# Mutating a nanobody against a clostridial thioredoxin reductase

The surface this nanobody covers on thioredoxin reductase from Clostridia is built from short strands, neighbouring loops and stretches of helix. It offers a mixture of hydrophobic side chains, charged groups and exposed backbone. All structures and outcomes here come from a prediction model, so real binding may differ.

Target sequence: MTDIVIIGGGPAGISAALTAAQRGKTSVIITSAPEDSLLWKAEKIDNYPGLPGITGKDLIAVLTKHAEGVGVKFIRGKALSIIPMGNRFGVSVGMDFVDCGAVILATGVARGKAFPGEKEFLGAGVSYCATCDGMLYREKNIAVIGLSAEAPEEAEFLRSIGCNVEYFDGKRAKKYEIKGAERVESLTADGESYPVDGVFILRAGVAPDTLLPGLETDKGHIRADAEMATNIPGVFAAGDCIGAPYQVPKAAGEGNIAGISAARYVESRAGE

Starting nanobody: EVQLVESGGGLVQAGGSLRLSCVASGINFKFTGHAWYRQPPGNERDWVATIILVERIDADSVKGRFTVSRDNAKNTLYLQMNSLEPEDTATYYCWDNTAGIWGQGTLVTVSS

Here is the predicted structure of the unmutated complex.
Amino acid sequence: MTDIVIIGGGPAGISAALTAAQRGKTSVIITSAPEDSLLWKAEKIDNYPGLPGITGKDLIAVLTKHAEGVGVKFIRGKALSIIPMGNRFGVSVGMDFVDCGAVILATGVARGKAFPGEKEFLGAGVSYCATCDGMLYREKNIAVIGLSAEAPEEAEFLRSIGCNVEYFDGKRAKKYEIKGAERVESLTADGESYPVDGVFILRAGVAPDTLLPGLETDKGHIRADAEMATNIPGVFAAGDCIGAPYQVPKAAGEGNIAGISAARYVESRAGE
Amino acid sequence: EVQLVESGGGLVQAGGSLRLSCVASGINFKFTGHAWYRQPPGNERDWVATIILVERIDADSVKGRFTVSRDNAKNTLYLQMNSLEPEDTATYYCWDNTAGIWGQGTLVTVSS
């Protein structure tokens, strides 16, 4: 059993994991490919004390190596749901499952808005997980909207199990609308309609309030207090996902606070 | 419109069995999480059992006695309750984690 699951492997998430380790708590960081982060693309970071002029890519590498050195475990994957289970949580990651005592959301900059029809048809033709839902679409026509580094491989997986895949990325189309009645019937991509039985929208991560229904947000940012606590006991949030400023030092500082708070929460529930 | 409707509650003697059903409409069941909760009279709502992907996790108080399952073709979540005890008396609710909604509940009364 893991004490703390951290969703996001950036400065906030790693800072939280390091802090949890100092307090004797085990943690797992669930993270997508670093290439999908805005931090990876930063050519120069001059406001992180001690590492002047470091690139975003090198900073991620330094932070990751530090966390691994203190025993933090990493799962490369996309967290798909968080379910409260009494005084614990279950976190699904692809076809895997992690049972934990507390969750820290360090998911980074709020994703772009959902496409028209996306929320309406989630579970009725829209899916975020190829390995979870792909078998439902064998020999059927599906669209894949690839919005992550791993999306092309996931699309090939869908083809390998027998789905008829039409693949879309930002080079092919920019505006999407999912249409149907009770279920998905078509995808409109830049004004052109494609009849499909389902749409896979493969981003690097799932939005926090989709991961955990009932999580309070304000204009796409997770609402958190001074101790990084959300409205859901045992769930904490840190870094860009709770709003501005969007800076590495702020994210690392909030990750430290979230790590302390999550560790205290786990300690307060010990023996339950 | 998304709805969850529980059924199968009723009065049963201690040691007996009941099977609860939760029928979903307005969504298709899928490999995301579903759960049963219960609210004993005068108490808060407690978690009972979760099914997520293919994993089934039960609360310690019902472990070995209750089994959660689902039939995706019928959009139905089930709770098989065996060896019922008076402490199991509660209103039972199903929960869909994707839509973030509750059903209206079904009352289970376990008599001595």
């Amino acid at each position: 059993m893991t004490d703390i699951v951290i969703i996001g492997g950036g400065p906030a998430g790693i800072s939280a994991a390091l802090t949890a380790a100092q307090r004797g708590k085990t943690s797992v960081i669930i993270t997508s490919a670093p290439e999908d982060s805005l931090l990876w693309k930063a050519e120069k970071i001059d406001n992180y004390p001690g590492l002047p002029g470091i690139t975003g890519k090198d900073l991620i590498a330094v932070l990751t190596k530090h966390a691994e050195g203190v025993g933090v475990k990493f799962i490369r994957g996309k967290a798909l749901s968080i379910i409260p289970m009494g005084n614990r949580f279950g976190v699904s990651v692809g076809m895997d499952f992690v049972d934990c005592g507390a969750v820290i959301l360090a998911t980074g900059v709020a994703r772009g808005k959902a496409f028209p029809g996306e929320k309406e048809f989630l579970g009725a033709g829209v899916s975020y997980c190829a390995t979870c839902d792909g078998m439902l679409y064998r020999e059927k026509n599906i669209a894949v909207i690839g919005l992550s580094a791993e999306a092309p491989e996931e699309a090939e997986f869908l083809r390998s199990i027998g789905c008829n895949v039409e693949y879309f990325d930002g080079k092919r189309a920019k505006k999407y609308e999912i249409k149907g009645a009770e279920r998905v019937e078509s995808l409109t991509a830049d004004g052109e309609s494609y009849p499909v039985d389902g749409v896979f929208i493969l981003r690097a991560g799932v939005a926090p309030d989709t991961l955990l229904p009932g999580l309070e947000t304000d204009k796409g940012h997770i609402r958190a207090d001074a101790e990084m606590a959300t409205n859901i006991p045992g769930v904490f949030a840190a870094g860009d996902c709770i709003g501005a400023p969007y800076q590495v030092p702020k994210a690392a500082g909030e990750g430290n606070i979230a790590g302390i708070s999550a560790a205290r929460y786990v300690e307060s529930r010990a023996g339950e | 419109e998304v709805q969850l409707v529980e059924s199968g509650g009723g009065l049963v003697q201690a040691g007996g069995s009941l099977r609860l059903s939760c029928v979903a409409s307005g969504i298709n069941f899928k490999f995301t999480g579903h759960a049963w909760y219960r609210q004993p009279p005068g108490n808060e709502r407690d978690w009972v059992a979760t099914i997520i992907l293919v994993e089934r996790i039960d609360a310690d108080s019902v472990k070995g006695r209750f089994t959660v399952s689902r039939d995706n073709a019928k959009n139905t979540l089930y709770l098989q309750m065996n060896s019922l005890e008076p402490e199991d008396t509660a209103t039972y609710y199903c929960w869909d984690n994707t839509a973030g909604i509750w059903g209206q509940g079904t009352l289970v009364t376990v008599s001595s």

Residues are numbered sequentially along each chain, without an antibody numbering scheme. At the outset, the binder's CDR1 loop lies near the target's Gly123 and Cys132, CDR2 covers Ile83, Met85, Met95 and Phe97, and CDR3 reaches Ile82, Leu122 and Pro213. Each variant is made from the best design so far.

## I57L and N97P

Pairing I57L in CDR2 with N97P in CDR3 gives a predicted affinity below that of the starting design. The binder's Ile57 originally rests against the target's Met85 and Phe97, while its Asn97 hydrogen-bonds to the Ile82 backbone and touches Ile83 and Pro213. The variant cannot be placed reliably. Proline cannot donate a hydrogen bond, which may matter, but either mutation could be responsible. Both are dropped.

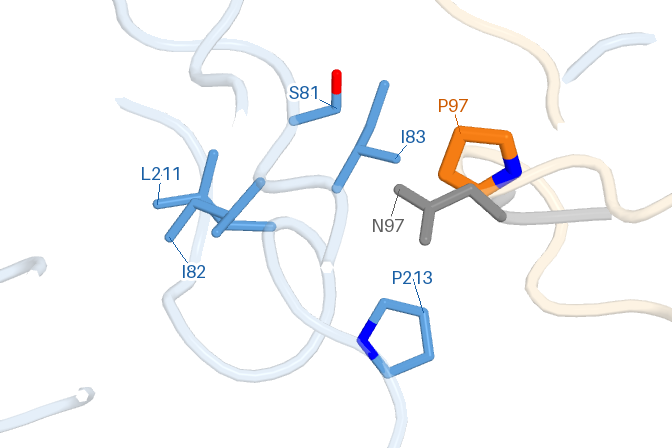
N97P near the target's Ile82, Ile83 and Pro213, with the old side chain gray, the new one orange and target residues blue. These views use one predicted model apiece and draw its polar contacts as dashes; the description keeps to bonds found in a majority of the models.

## L53V and G100W

Together, L53V in CDR2 and G100W in CDR3 are expected to weaken binding. Beforehand, the binder's Leu53 leans on the target's Met95, and Gly100 just grazes Pro213. Afterwards, the model finds no dependable arrangement. Valine may be too short or tryptophan too bulky, and the pair cannot tell us which. Neither is kept.

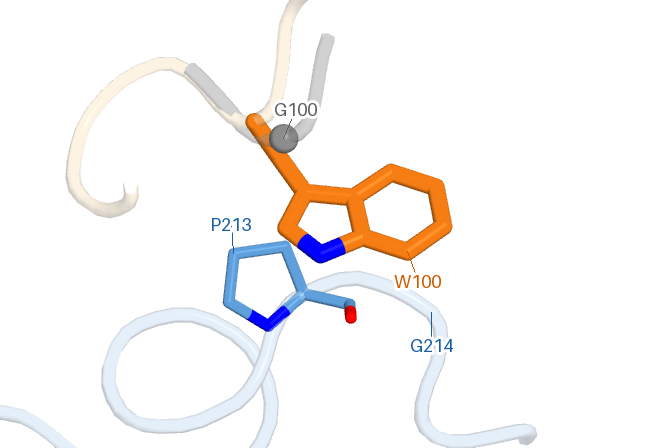
G100W beside the target's Pro213 and Gly214.

## N97H and G100N

Two CDR3 mutations, N97H and G100N, are predicted to enhance affinity over the starting design. His97 keeps asparagine's hydrogen bond to the target's Ile82 backbone and its contacts with Ile83 and Pro213. It also reaches Ser81 and Leu211, hydrogen-bonding to the latter's backbone. Asn100 settles against Pro213, and the binder's Asn28 gains a backbone-to-backbone hydrogen bond with the target's Gly123.

Histidine's flat, polar ring seems suited to bridging these segments, though the credit belongs to the pair. Both mutations carry forward.

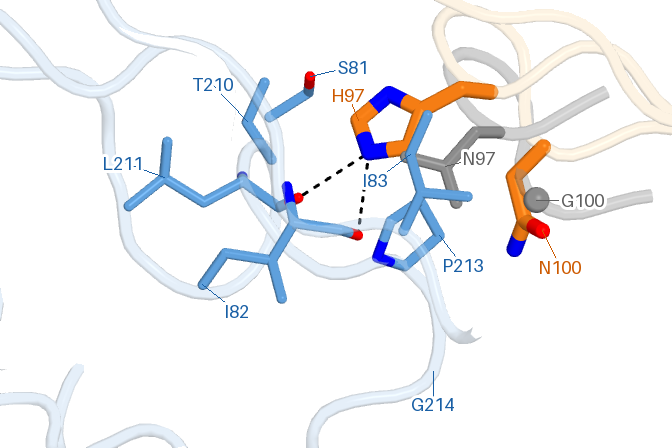
N97H and G100N with the target's Ser81, Ile82, Ile83, Leu211 and Pro213.

## H97F

The modelled affinity of the H97F variant falls far behind the best design so far. Phenylalanine offers CDR3 another flat ring, but lacks the nitrogens that let histidine hydrogen-bond to the target's Ile82 and Leu211. No trustworthy complex emerges, suggesting that aromatic shape alone is insufficient. His97 stays.

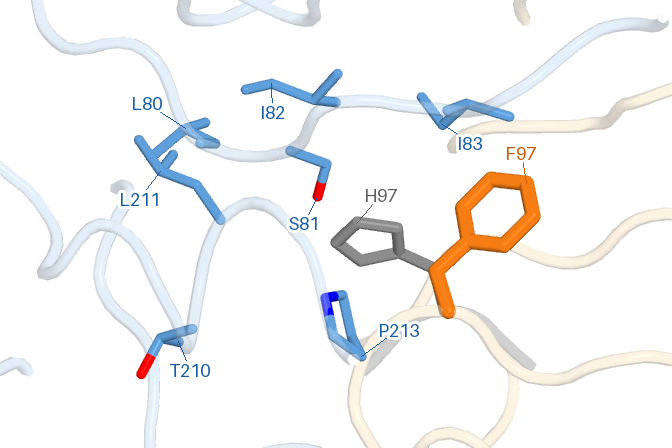
H97F among the target's Ser81, Ile82, Ile83, Leu211 and Pro213.

## F31Y

F31Y leaves predicted binding about where it is. In CDR1, Phe31 only brushes the target's Cys132, whereas tyrosine rests against Asp133. The added hydroxyl brings no evident benefit, so phenylalanine remains.

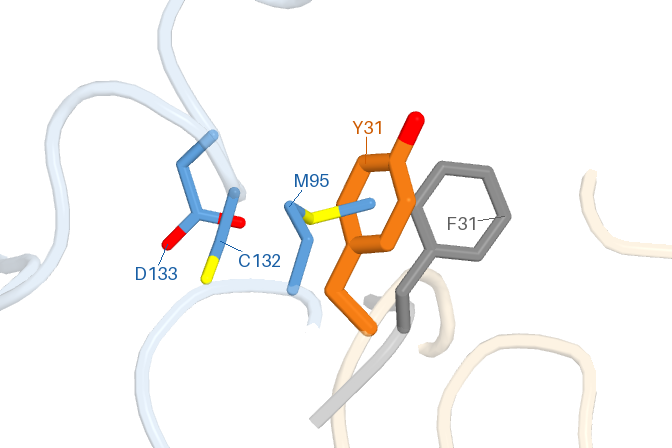
F31Y near the target's Cys132 and Asp133.

## N28I

Compared with the best design so far, N28I is predicted to raise affinity. This CDR1 position keeps its hydrogen bond to the target's Gly123, which runs between backbones and needs no polar side chain. Isoleucine adds contact with the target's Arg183, although the binder's Ile27 loses touch with Gly123. A nonpolar side chain may cover this surface better than an amide does. Ile28 is kept.

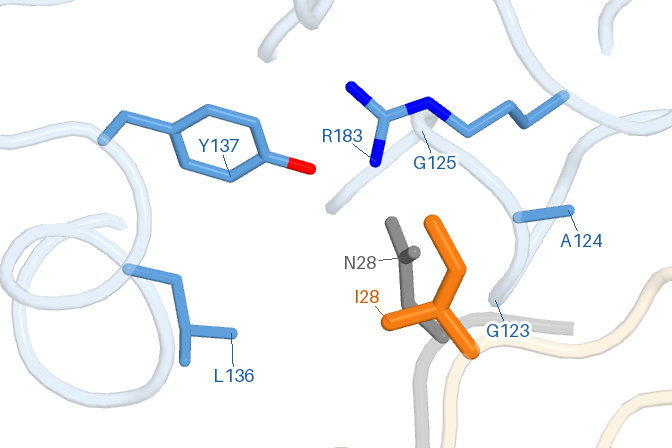
N28I with the target's Gly123, Ala124, Leu136 and Arg183.

## A99K

The A99K variant comes out ahead in computed affinity. Ala99 in CDR3 has no consistent contact, but lysine hydrogen-bonds to the backbone of the target's Lys119, Glu120 and Leu122. These lie around the end of a helix, where free carbonyl oxygens often welcome a positive group. That probably explains the gain, and Lys99 carries forward.

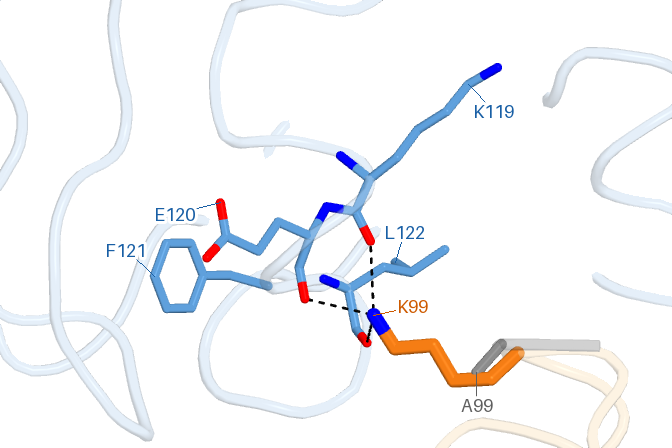
A99K beside the target's Lys119, Glu120, Phe121 and Leu122.

## H97I

H97I is expected to weaken binding sharply. Of histidine's target partners, isoleucine retains only Ile83, and the hydrogen bonds to Ile82 and Leu211 disappear. The binder's framework Tyr37 gains a hydrogen bond to the target's Pro84 backbone, but this apparently cannot replace the polar bridge from CDR3. The mutation is discarded.

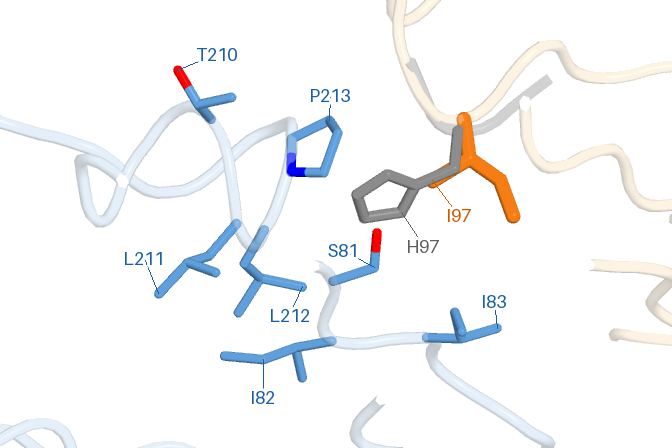
H97I with the target's Ser81, Ile82, Ile83 and Leu211.

## I52Q

I52Q is predicted to reduce affinity relative to the best design so far. In CDR2, Ile52 sits against the target's Ile83, Ser92 and Phe97. Glutamine hydrogen-bonds to Ser92 and still touches Phe97, but gives up Ile83. The binder's Tyr37 again bonds to the target's Pro84. These polar gains seem a poor trade for a close hydrophobic fit, and Ile52 stays.

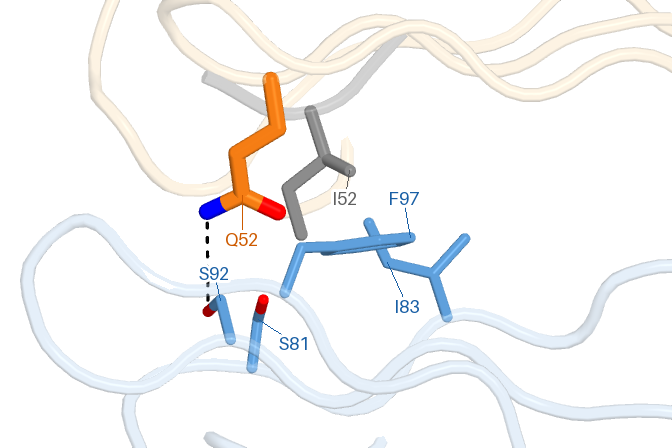
I52Q near the target's Ile83, Ser92 and Phe97.

## I52W

The I52W variant trails the best design so far in modelled affinity. Tryptophan keeps isoleucine's target partners and adds Met95. Elsewhere, the binder's Phe31 picks up the target's Leu136, while His97 no longer nestles against Leu211. The large ring may disturb the neighbouring fit, so touching more of the target need not help. It is not adopted.

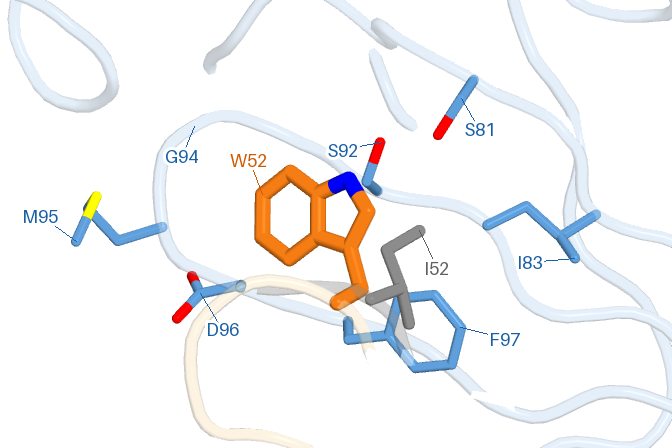
I52W against the target's Ile83, Ser92, Met95 and Phe97.

## G33R

G33R weakens predicted binding. Gly33 in CDR1 makes only glancing contact with the target's Ile83, while arginine forms a salt bridge with Asp133 and the nanobody shifts. The binder's Phe31 and Tyr37 gain contacts with Gly123 and Pro84, respectively. However, its Glu55 leaves the target's Phe97, and His97 loses its packing against Ile83 and Leu211. Accommodating arginine probably costs more than the salt bridge returns, so glycine remains.

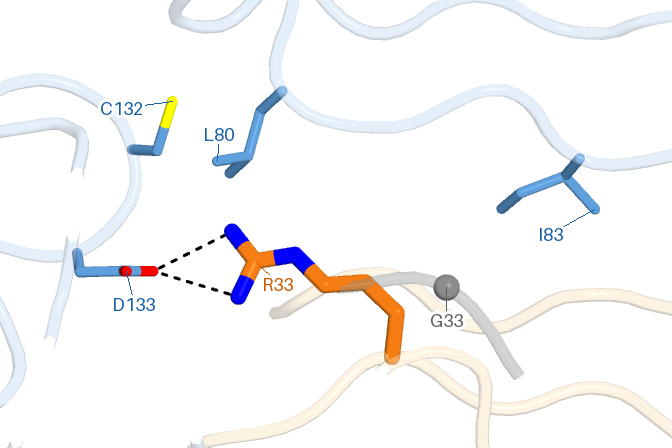
G33R with the target's Ile83, Cys132 and Asp133.

## F31P

F31P is predicted to roughly preserve affinity. Phe31 in CDR1 now lies against the target's Asp133, and proline touches Cys132 instead. The binder's Thr32 gains a backbone hydrogen bond to the target's Ser81, while His97 loses its bond to Ile82. These changes may offset each other, and position 31 evidently tolerates quite different shapes. With no clear gain, Phe31 stays.

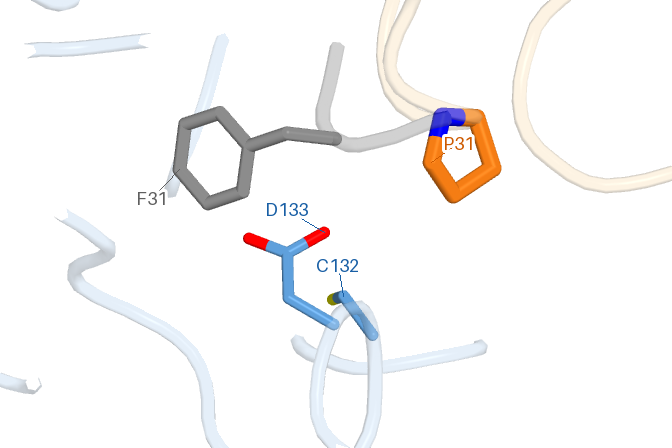
F31P near the target's Cys132 and Asp133, with the old binder laid onto the new pose.

## L53E

In computed affinity, the L53E variant falls behind the best design so far. Both leucine and glutamate touch the target's Met95 from CDR2, so the contacts alone do not explain the loss. A carboxylate may be harder to bury beside methionine than a hydrocarbon is. Leu53 is retained.

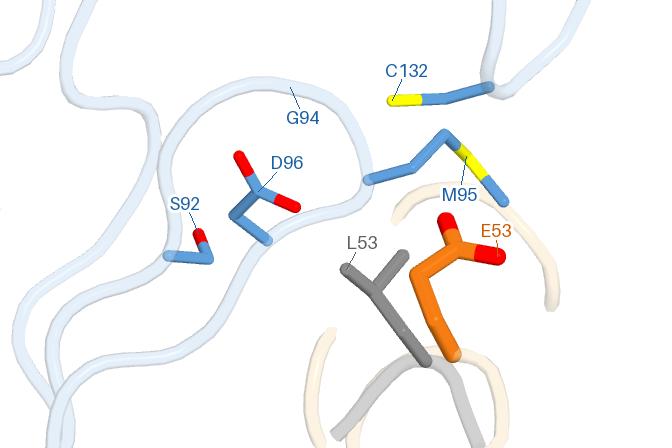
L53E beside the target's Met95, Asp96 and Cys132.

## H97R

H97R is expected to make binding much weaker. Arginine still touches the target's Ser81, Ile83 and Pro213, and hydrogen-bonds to the Thr210 and Leu211 backbones. It loses the bond to Ile82 and the packing against Leu211, while the binder's Ile52 parts from Ser92. Hydrogen-bonding ability alone thus seems insufficient at this CDR3 position, where histidine's compact geometry probably matters too. His97 stays.

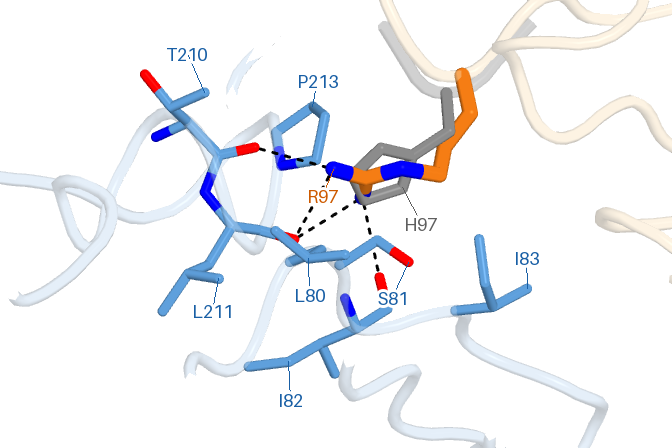
H97R with the target's Ile82, Ile83, Thr210, Leu211 and Pro213.

## I57Y

I57Y is predicted to lower affinity compared with the best design so far. Tyrosine covers the target's Met85 and Phe97, just as isoleucine does, but the binder's Glu55 loses contact with Phe97. The larger ring may crowd its CDR2 neighbour without reaching anything new. It is set aside.

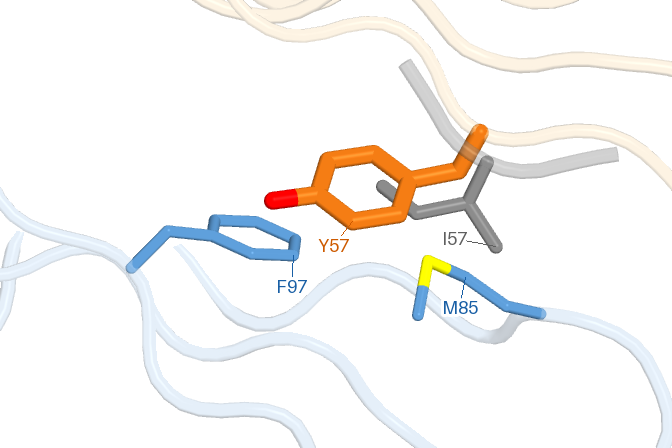
I57Y against the target's Met85 and Phe97.

## H97L

The modelled affinity of the H97L variant lands far below the best design so far. Leucine preserves the CDR3 contacts with the target's Ser81, Ile83 and Pro213, but cannot reproduce histidine's hydrogen bonds to Ile82 and Leu211. The binder's Tyr37 regains its bond to Pro84 without rescuing the result. Filling the space appears to be only part of histidine's job, and it stays in place.

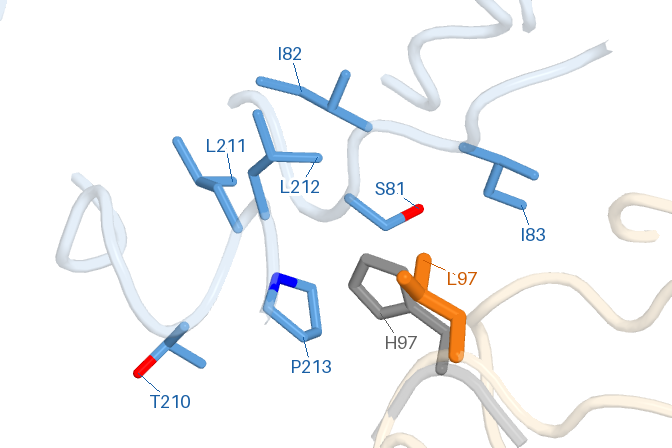
H97L among the target's Ser81, Ile82, Ile83, Leu211 and Pro213.

## E55Y

E55Y strengthens predicted binding. Glu55 in CDR2 touches the target's Phe97, and tyrosine extends that contact to Asp96. An aromatic ring plausibly suits phenylalanine better, and removing a negative charge near aspartate may also help. Meanwhile, the binder's Phe31 gains the target's Leu122, and Ile28 lets go of Arg183. Tyr55 is kept.

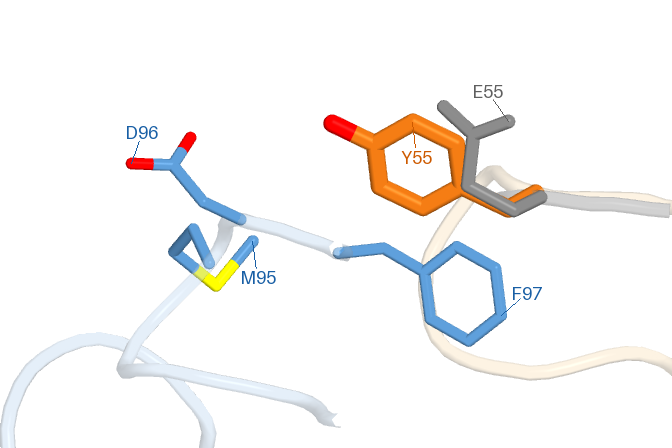
E55Y with the target's Met95, Asp96 and Phe97.

## The resulting design

The best design overall carries N28I, E55Y, N97H, A99K and G100N. Its predicted binding is far better than the starting nanobody's, and its interface is modelled with confidence.

Final sequence: EVQLVESGGGLVQAGGSLRLSCVASGIIFKFTGHAWYRQPPGNERDWVATIILVYRIDADSVKGRFTVSRDNAKNTLYLQMNSLEPEDTATYYCWDHTKNIWGQGTLVTVSS

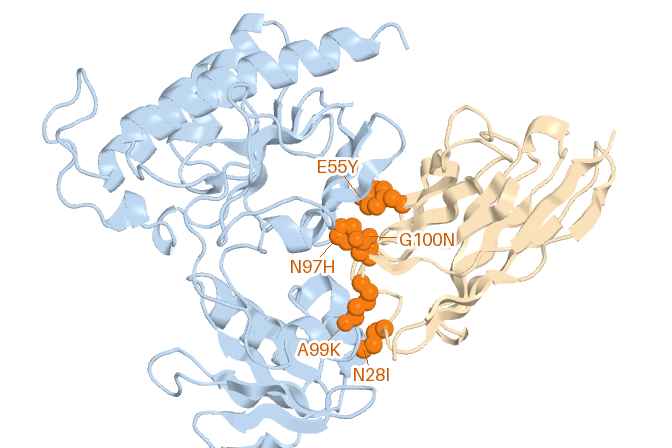
The whole final complex, with the target pale blue, the binder pale orange and side chains that differ from the start as orange spheres.

## What this target wants

Above all, the predictions favor histidine at binder position 97, lying against the target's Ile83 and Pro213 while hydrogen-bonding to the Ile82 and Leu211 backbones. They also favor lysine at 99, reaching the backbone of the target's Lys119, Glu120 and Leu122. Asn100 sits against Pro213, though its own contribution is never isolated.

Over the target's Ile83, Met85, Met95 and Phe97, the predictions favor medium-sized hydrophobic side chains at binder positions 52, 53 and 57, with tyrosine at 55. The binder's Trp47, Thr50 and Trp95 also cover this patch but are untested. In CDR1, isoleucine is preferred to asparagine at 28, and ends up against the target's Gly123, Ala124 and Leu136. Position 31 accepts phenylalanine, tyrosine or proline.

The changes to avoid, according to the model, are nonpolar residues or arginine at binder position 97, large rings at 52 or 57, glutamine at 52, glutamate at 53, and arginine in place of Gly33. Across these variants, a new contact tends to be favored when it leaves the hydrophobic fit of CDR2 and the backbone hydrogen bonds of CDR3 intact.